Interviewer: The target is alkylhydroperoxidase from Pseudomonadota, with this sequence: MTILQIITPEEASGKTADLYQEIEGAFGRVPAVLQVYGSSPALLAQQWEGIQYYRHHPRLGAALLATIRMLISQANHCDYCVGFNEAMLINHLGQSAEAVAATKRDPGSAPLSDRDRAMLLLVLKAVKTPVLLTREDVETVLTHGWTESDVLDAVVHGARNQMADVIINAFKVERDF

The starting minibinder is: RVTFDGDEQKTDDFYFLLFFYYLYYLPPGSEGLGPEEKERRIQATVRRHRKYFPEVSAADTREALLEMMAR

Modelled complex:
């Protein structure tokens, strides 16, 4: 018994089927976390467009973004998201399992440049304790060479991952890996 | 290392898609598979991935997969 009935790739028609085809081309399958949006093709399109924006982001690197997602998902108790981003850091992005475990215990130990690590810590503060973020926090990150728009993009990425954690946990999306 | 003559995005696309097929067929924690079943899944992963990157030999795709798995 599922909490939300979803449109599977086999059942899909119209815009949902077209989007599922694009997603399959990139990911090999349509992940369960995207199938949850299948009955709302406009909302599915927005999620897919957002994924593509960050995947090809010219300044925010894949290791920084995966680390942001892993640590926010750990804080939100989303084991699905933690496991996915751990595997990405290790098996796609080449970090050691030991380094990833250390990052989970202490974000300051993340095997990132000083510039990327500064952004990581800002994003964690912004998403975990948003009312405490200050202009001084932002200015500190800017001294590492980030722009105002980079800060916005990174914080939005973390906030979108928090939304994904809510959806995954609320609808009990099963791990498909 | 599989590369595409300096096309960094195509190289990333190759490894990104390979990573997803790896997760689906041979995820971390699949160590309980017998050697015959593990080999069948490796071959399936290579075959599915080569649908999108047919210019890369099966041997090269397999090597890339085995390196990814060894992490």
């Amino acid at each position: 018994m599922t909490i939300l009935q979803i449109i599977t790739p086999e059942e899909a028609s119209g815009k949902t089927a077209d989007l599922y085809q694009e997603i399959e081309g990139a990911f090999g399958r349509v992940p369960a976390v995207l199938q949850v949006y299948g009955s709302s093709p406009a909302l599915l399109a927005q999620q897919w467009e957002g994924i593509q924006y960050y995947r090809h982001h010219p300044r925010l690197g894949a290791a920084l973004l995966a680390t942001i997602r892993m640590l926010i998902s750990q804080a939100n108790h989303c084991d699905y998201c933690v496991g996915f981003n751990e595997a990405m850091l290790i098996n796609h992005l080449g970090q050691s399992a030991e380094a990833v475990a250390a990052t989970k215990r202490d974000p300051g130990s993340a095997p990132l440049s000083d510039r990327d690590r500064a952004m990581l810590l800002l994003v964690l503060k912004a998403v975990k304790t948003p009312v405490l973020l200050t202009r001084e926090d932002v200015e500190t990150v800017l001294t590492h060479g980030w722009t105002e728009s980079d800060v916005l993009d990174a914080v939005v990425h973390g906030a979108r991952n928090q939304m994904a954690d809510v959806i995954i946990n609320a609808f009990k999306v099963e791990r498909d890996f | 290392r599989v590369t595409f003559d300096g096309d960094e995005q195509k190289t990333d696309d190759f490894y990104f898609l390979l990573f997803f097929y790896y997760l689906y067929y041979l995820p971390p924690g699949s160590e309980g598979l017998g050697p015959e079943e593990k080999e069948r899944r490796i071959q399936a992963t290579v075959r599915r991935h080569r649908k999108y990157f047919p210019e890369v030999s099966a041997a090269d795709t397999r090597e890339a997969l085995l390196e990814m798995m060894a992490r």

Designer: All structures and binding effects here are predicted from modelled interfaces, not measured.

Interviewer: Tell me what the binder edit Tyr22 to Phe does to affinity.

Designer: It raises predicted affinity, making this the running best. Either ring rests against target Asn91 from the binder's first helix, so the hydroxyl seems dispensable. Nearby, binder Tyr24 gains contact with target Gly28 and a hydrogen bond to target Phe27's backbone, which may explain the improvement.

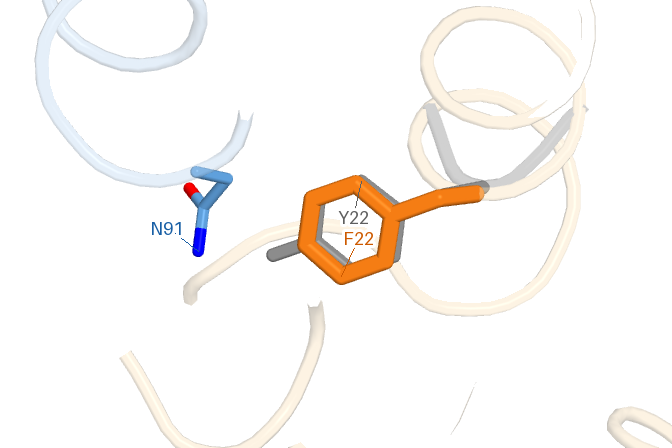
Tyr22 to Phe beside target Asn91, with the old side chain gray, the new one orange and target residues blue. These views use one predicted model apiece and draw its polar contacts as dashes; the text follows the consensus of the predictions, so the two can differ.

Interviewer: After Tyr24 to Trp, does binding go down?

Designer: No, predicted binding goes up, and the edit is kept. Trp retains the hydrogen bond to target Phe27's backbone and the contact with Arg29. It trades target Gly28 for Pro31, Asp176 and Phe177, so the larger ring probably helps by bridging two target loops.

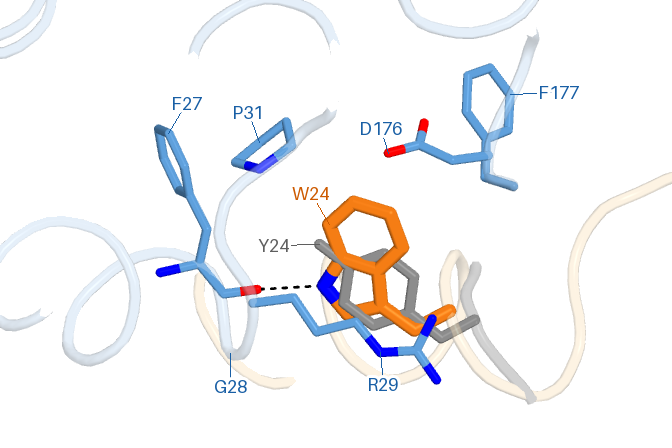
Tyr24 to Trp among target Phe27, Arg29, Pro31, Asp176 and Phe177.

Interviewer: Would you expect Trp24 to Thr to destabilise the complex?

Designer: Yes, the complex is predicted to be less stable, so Trp stays. Thr only grazes target Arg29 and loses the hydrogen bond and the other packing, apparently being too short to span the loops. A new contact between binder Phe16 and target Met88 does not compensate.

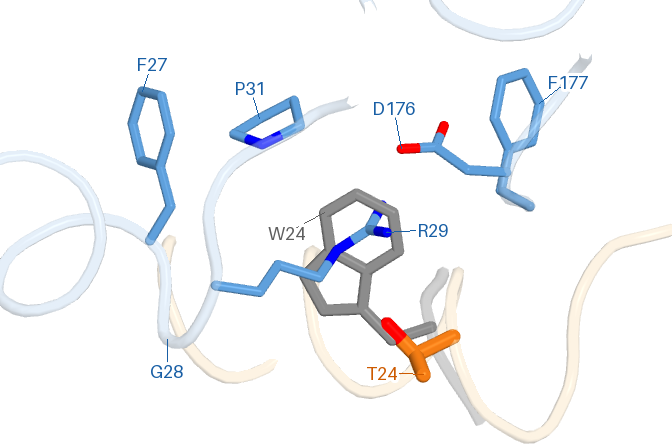
Trp24 to Thr among target Phe27, Arg29, Pro31, Asp176 and Phe177.

Interviewer: Should Phe20 to Val go into affinity maturation?

Designer: No, it is predicted to undermine binding severely. Binder Phe20, on the first helix, lies against the target's Phe27 and Phe84 rings, whereas Val merely brushes Phe27. Binder Trp24 also loses its hydrogen bond and its contact with target Pro31. Despite some gains elsewhere, the small side chain probably leaves this aromatic patch underfilled.

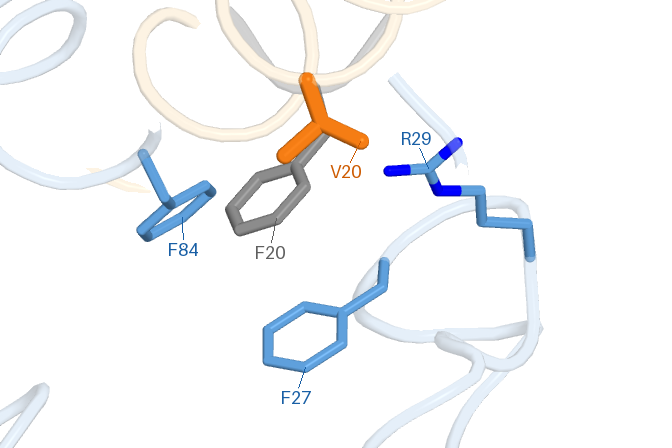
Phe20 to Val near target Phe27, Arg29 and Phe84.

Interviewer: Is binding preserved in the Phe16 to Leu variant?

Designer: Yes, predicted binding is essentially preserved, and the running best keeps Phe. At this first-helix position, Leu still meets target Arg55 but no longer reaches target Phe27. That suggests a ring matters much less here than at binder position 20.

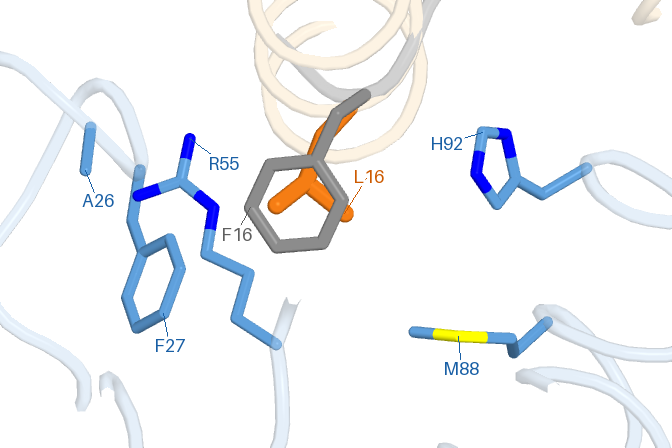
Phe16 to Leu near target Phe27 and Arg55.

Interviewer: What does Tyr21 to Leu do to affinity?

Designer: It leaves computed affinity about the same and is not carried forward. Tyr, also on the first helix, sits against target Gly28, which Leu hardly reaches. Gains elsewhere may offset that: binder Phe20 meets target Met88, and binder Arg48 forms a salt bridge with target Glu24 and a hydrogen bond to Gly28's backbone.

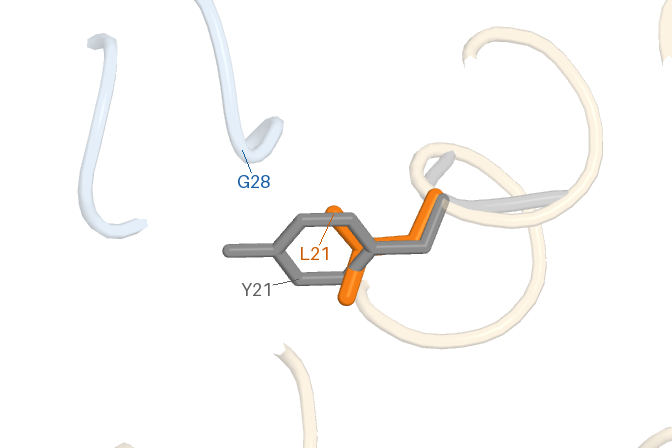
Tyr21 to Leu beside target Gly28.

Interviewer: Does binding drop after Tyr21 to Phe?

Designer: No, predicted binding stays level, so the running best is unchanged. Both rings cover target Gly28, suggesting the hydroxyl adds little. Binder Arg48 again gains a hydrogen bond to that glycine's backbone, without evident benefit.

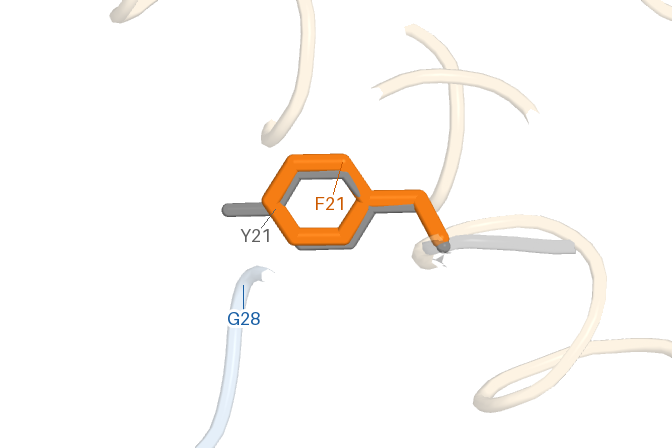
Tyr21 to Phe beside target Gly28.

Interviewer: Would Arg71 to Lys destabilise the complex?

Designer: No, stability is expected to stay about the same, and Arg remains. As the binder's last residue, in a loop, Arg touches target Ile90, Asn91 and Gly94. Lys keeps the positive charge but touches only Ile90, so the other contacts seem to count for little here.

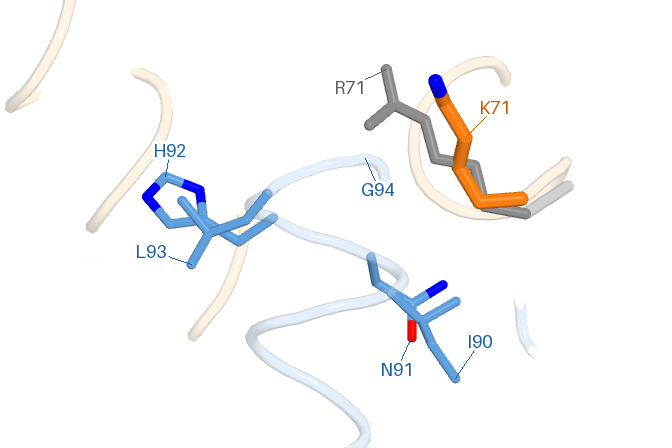
Arg71 to Lys near target Ile90, Asn91 and Gly94.

Interviewer: Does Trp24 to Leu belong in affinity maturation?

Designer: No, predicted binding is far weaker. The variant cannot be placed reliably on the target, so there are no new contacts to interpret. Taken with the Thr variant, it suggests that this position needs a broad ring, perhaps with a hydrogen-bond donor, and that hydrophobicity alone is insufficient.

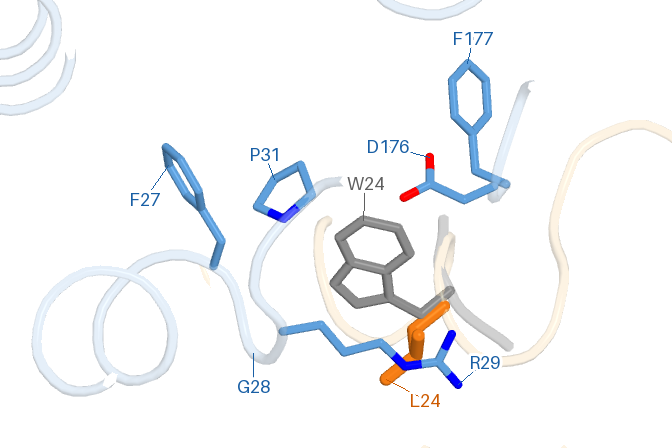
Trp24 to Leu laid onto the earlier design's pose, near target Phe27, Arg29, Pro31 and Phe177.

Interviewer: Is binding preserved with Phe16 to Glu, Leu17 to Glu and Phe20 to Arg together?

Designer: No, predicted binding is greatly reduced, and none is kept. All three original side chains touch target Phe27 from the first helix, and the variant has no trustworthy bound arrangement. Burying three charges against a largely nonpolar surface is probably costly, but no single edit can be blamed.

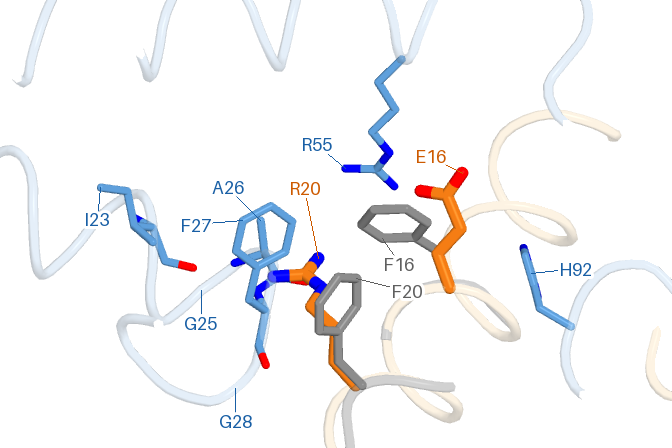
Phe20 to Arg and Phe16 to Glu laid onto the earlier design's pose, near target Phe27, Arg55 and His92.

Interviewer: Tell me what combining Leu17 to Tyr, Leu23 to Phe and Arg71 to Asn does to affinity.

Designer: It lowers predicted affinity sharply, so the running best stands. Tyr17 keeps target Phe27 and adds Ala26 and Arg55. Phe23, on the first helix, keeps target Phe84 but exchanges Phe177 for Gly83 and Ala87. Asn71 keeps target Gly94, replacing its other packing with hydrogen bonds to the Ile90 and Gln95 backbones. Meanwhile binder Trp24 loses its hydrogen bond and its contact with target Phe177. The bulkier rings may shift the helix, though the edits' effects cannot be separated.

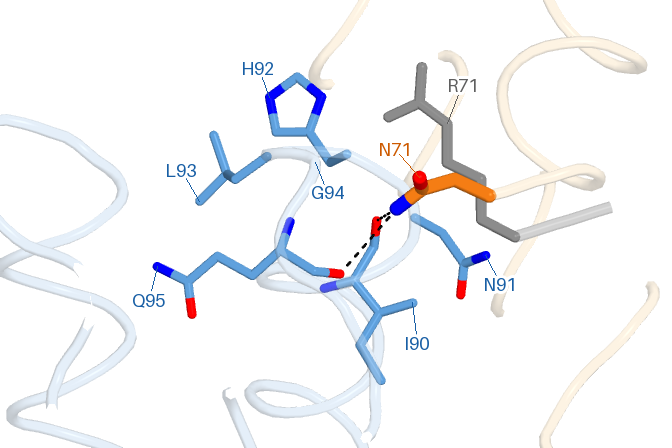
Arg71 to Asn near target Ile90, Asn91, Gly94 and Gln95.

Interviewer: After Phe16 to Glu, Leu17 to Gln and Tyr21 to Leu together, does binding go down?

Designer: No, predicted binding rises, and all three join the running best. Glu16 still touches target Phe27 and now forms a salt bridge with Arg55. Where Leu17 meets only target Phe27, Gln also reaches Ala26 and Gly28 and hydrogen-bonds to the Gly25 and Ala26 backbones. Leu21 lies against target Gly28 and now Arg29.

Elsewhere, binder Asp13, Phe20 and Arg48 gain target His56, Pro31 and Glu24 respectively, while binder Trp24 loses its hydrogen bond and target Phe177. Polar groups finding suitable partners may explain the gain, but the credit belongs to the set.

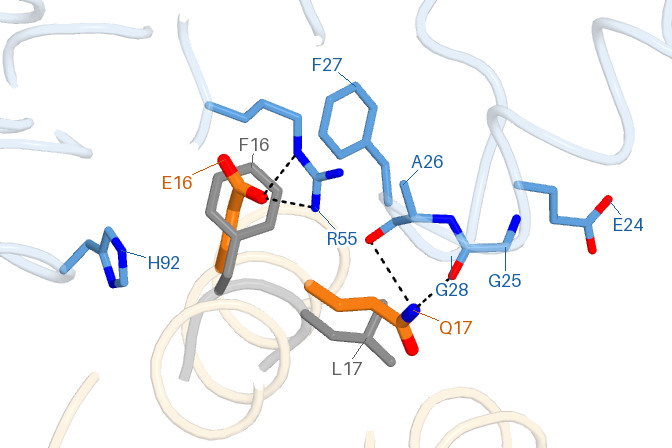
Leu17 to Gln and Phe16 to Glu near target Gly25, Ala26, Phe27 and Arg55.

Interviewer: Would you expect Leu21 to Phe to destabilise the complex?

Designer: Yes, modelled stability falls, so Leu stays. Phe keeps target Gly28 but loses Arg29. Although binder Trp24 regains its hydrogen bond, binder Glu16 and Gln17 lose their packing against target Phe27, and Gln17 also against Ala26. Since Phe21 is tolerated in the earlier background, its cost probably depends on these neighbours.

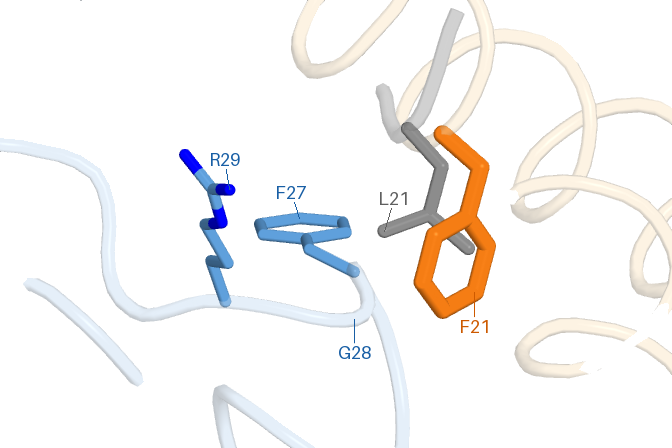
Leu21 to Phe near target Phe27, Gly28 and Arg29.

Interviewer: Should Phe22 to Ser go into affinity maturation?

Designer: No, it is predicted to weaken binding. Phe leans on target Asn91, while Ser makes no consistent target contact. Binder Arg71 also loses hydrogen bonds to the backbones of target Asn91 and His92, so the ring may both cover the target helix and steady the binder's tail.

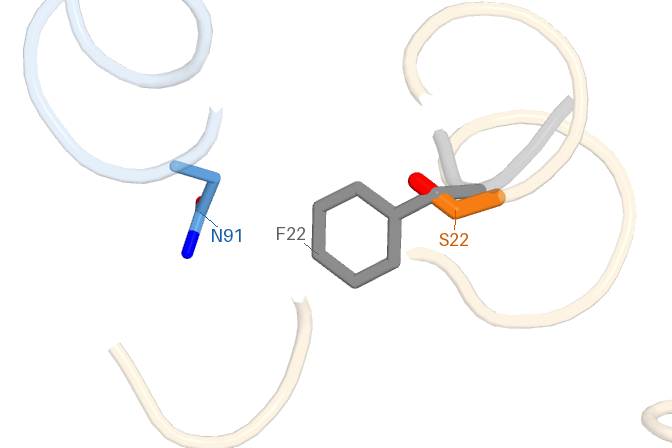
Phe22 to Ser beside target Asn91.

Interviewer: Is binding preserved with Gln9 to His?

Designer: Yes, predicted binding is essentially preserved, and Gln stays. Both side chains touch target His56 from early in the first helix, and either polar group seems adequate there.

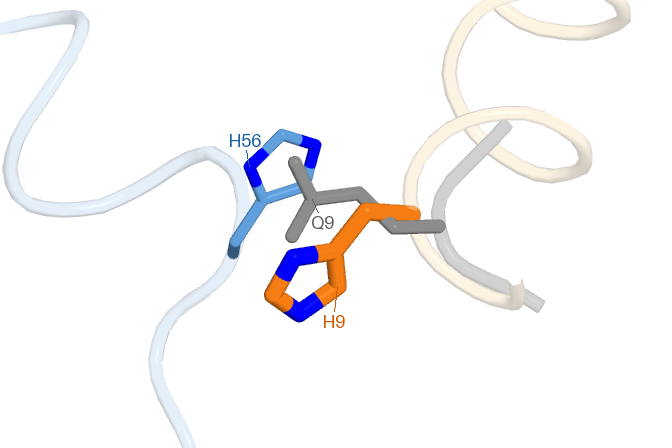
Gln9 to His beside target His56.

Interviewer: Which design is best overall?

Designer: The one carrying Phe16 to Glu, Leu17 to Gln, Tyr21 to Leu, Tyr22 to Phe and Tyr24 to Trp. It is predicted to bind far better than the start, with a confidently modelled interface. Its sequence is: RVTFDGDEQKTDDFYEQLFFLFLWYLPPGSEGLGPEEKERRIQATVRRHRKYFPEVSAADTREALLEMMAR

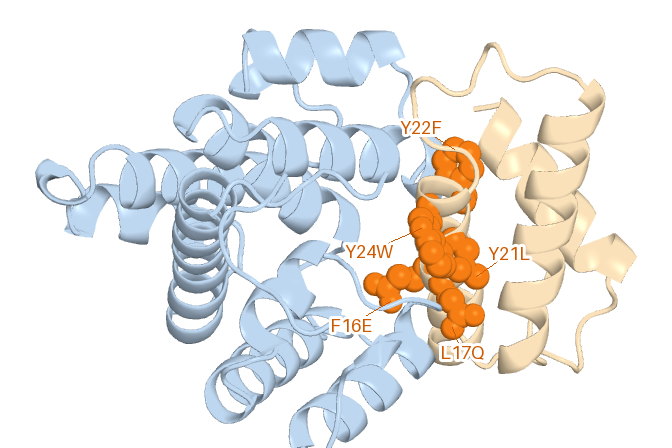
The final complex, with the target pale blue, the binder pale orange and side chains that differ from the start as orange spheres.

Interviewer: What does this target want from a binder?

Designer: The predictions favor a helix with a large hydrophobic centre. Binder Phe20 covers target Phe27, Pro31 and Phe84, supported by binder Phe19 and Leu23 around target Phe84 and Ala87, though neither of those two is varied alone. Phe is preferred at binder position 22, against target Asn91. Trp is preferred at 24, although in the final design it touches only target Arg29.

Beside that centre, they favor binder Glu16, Gln17 and Leu21 as a set: an acid for target Arg55, an amide for the backbone at target Gly25 and Ala26, and an aliphatic side chain against target Gly28 and Arg29. Binder Asp13 also pairs with target Arg55, and the second helix's Arg48, Lys51 and Tyr52 engage target Glu24. Binder positions 9 and 71 tolerate His and Lys respectively.

They disfavor shrinking binder positions 20, 22 or 24, placing Phe21 beside Glu16 and Gln17, charging 16, 17 and 20 together, or combining Tyr17, Phe23 and Asn71.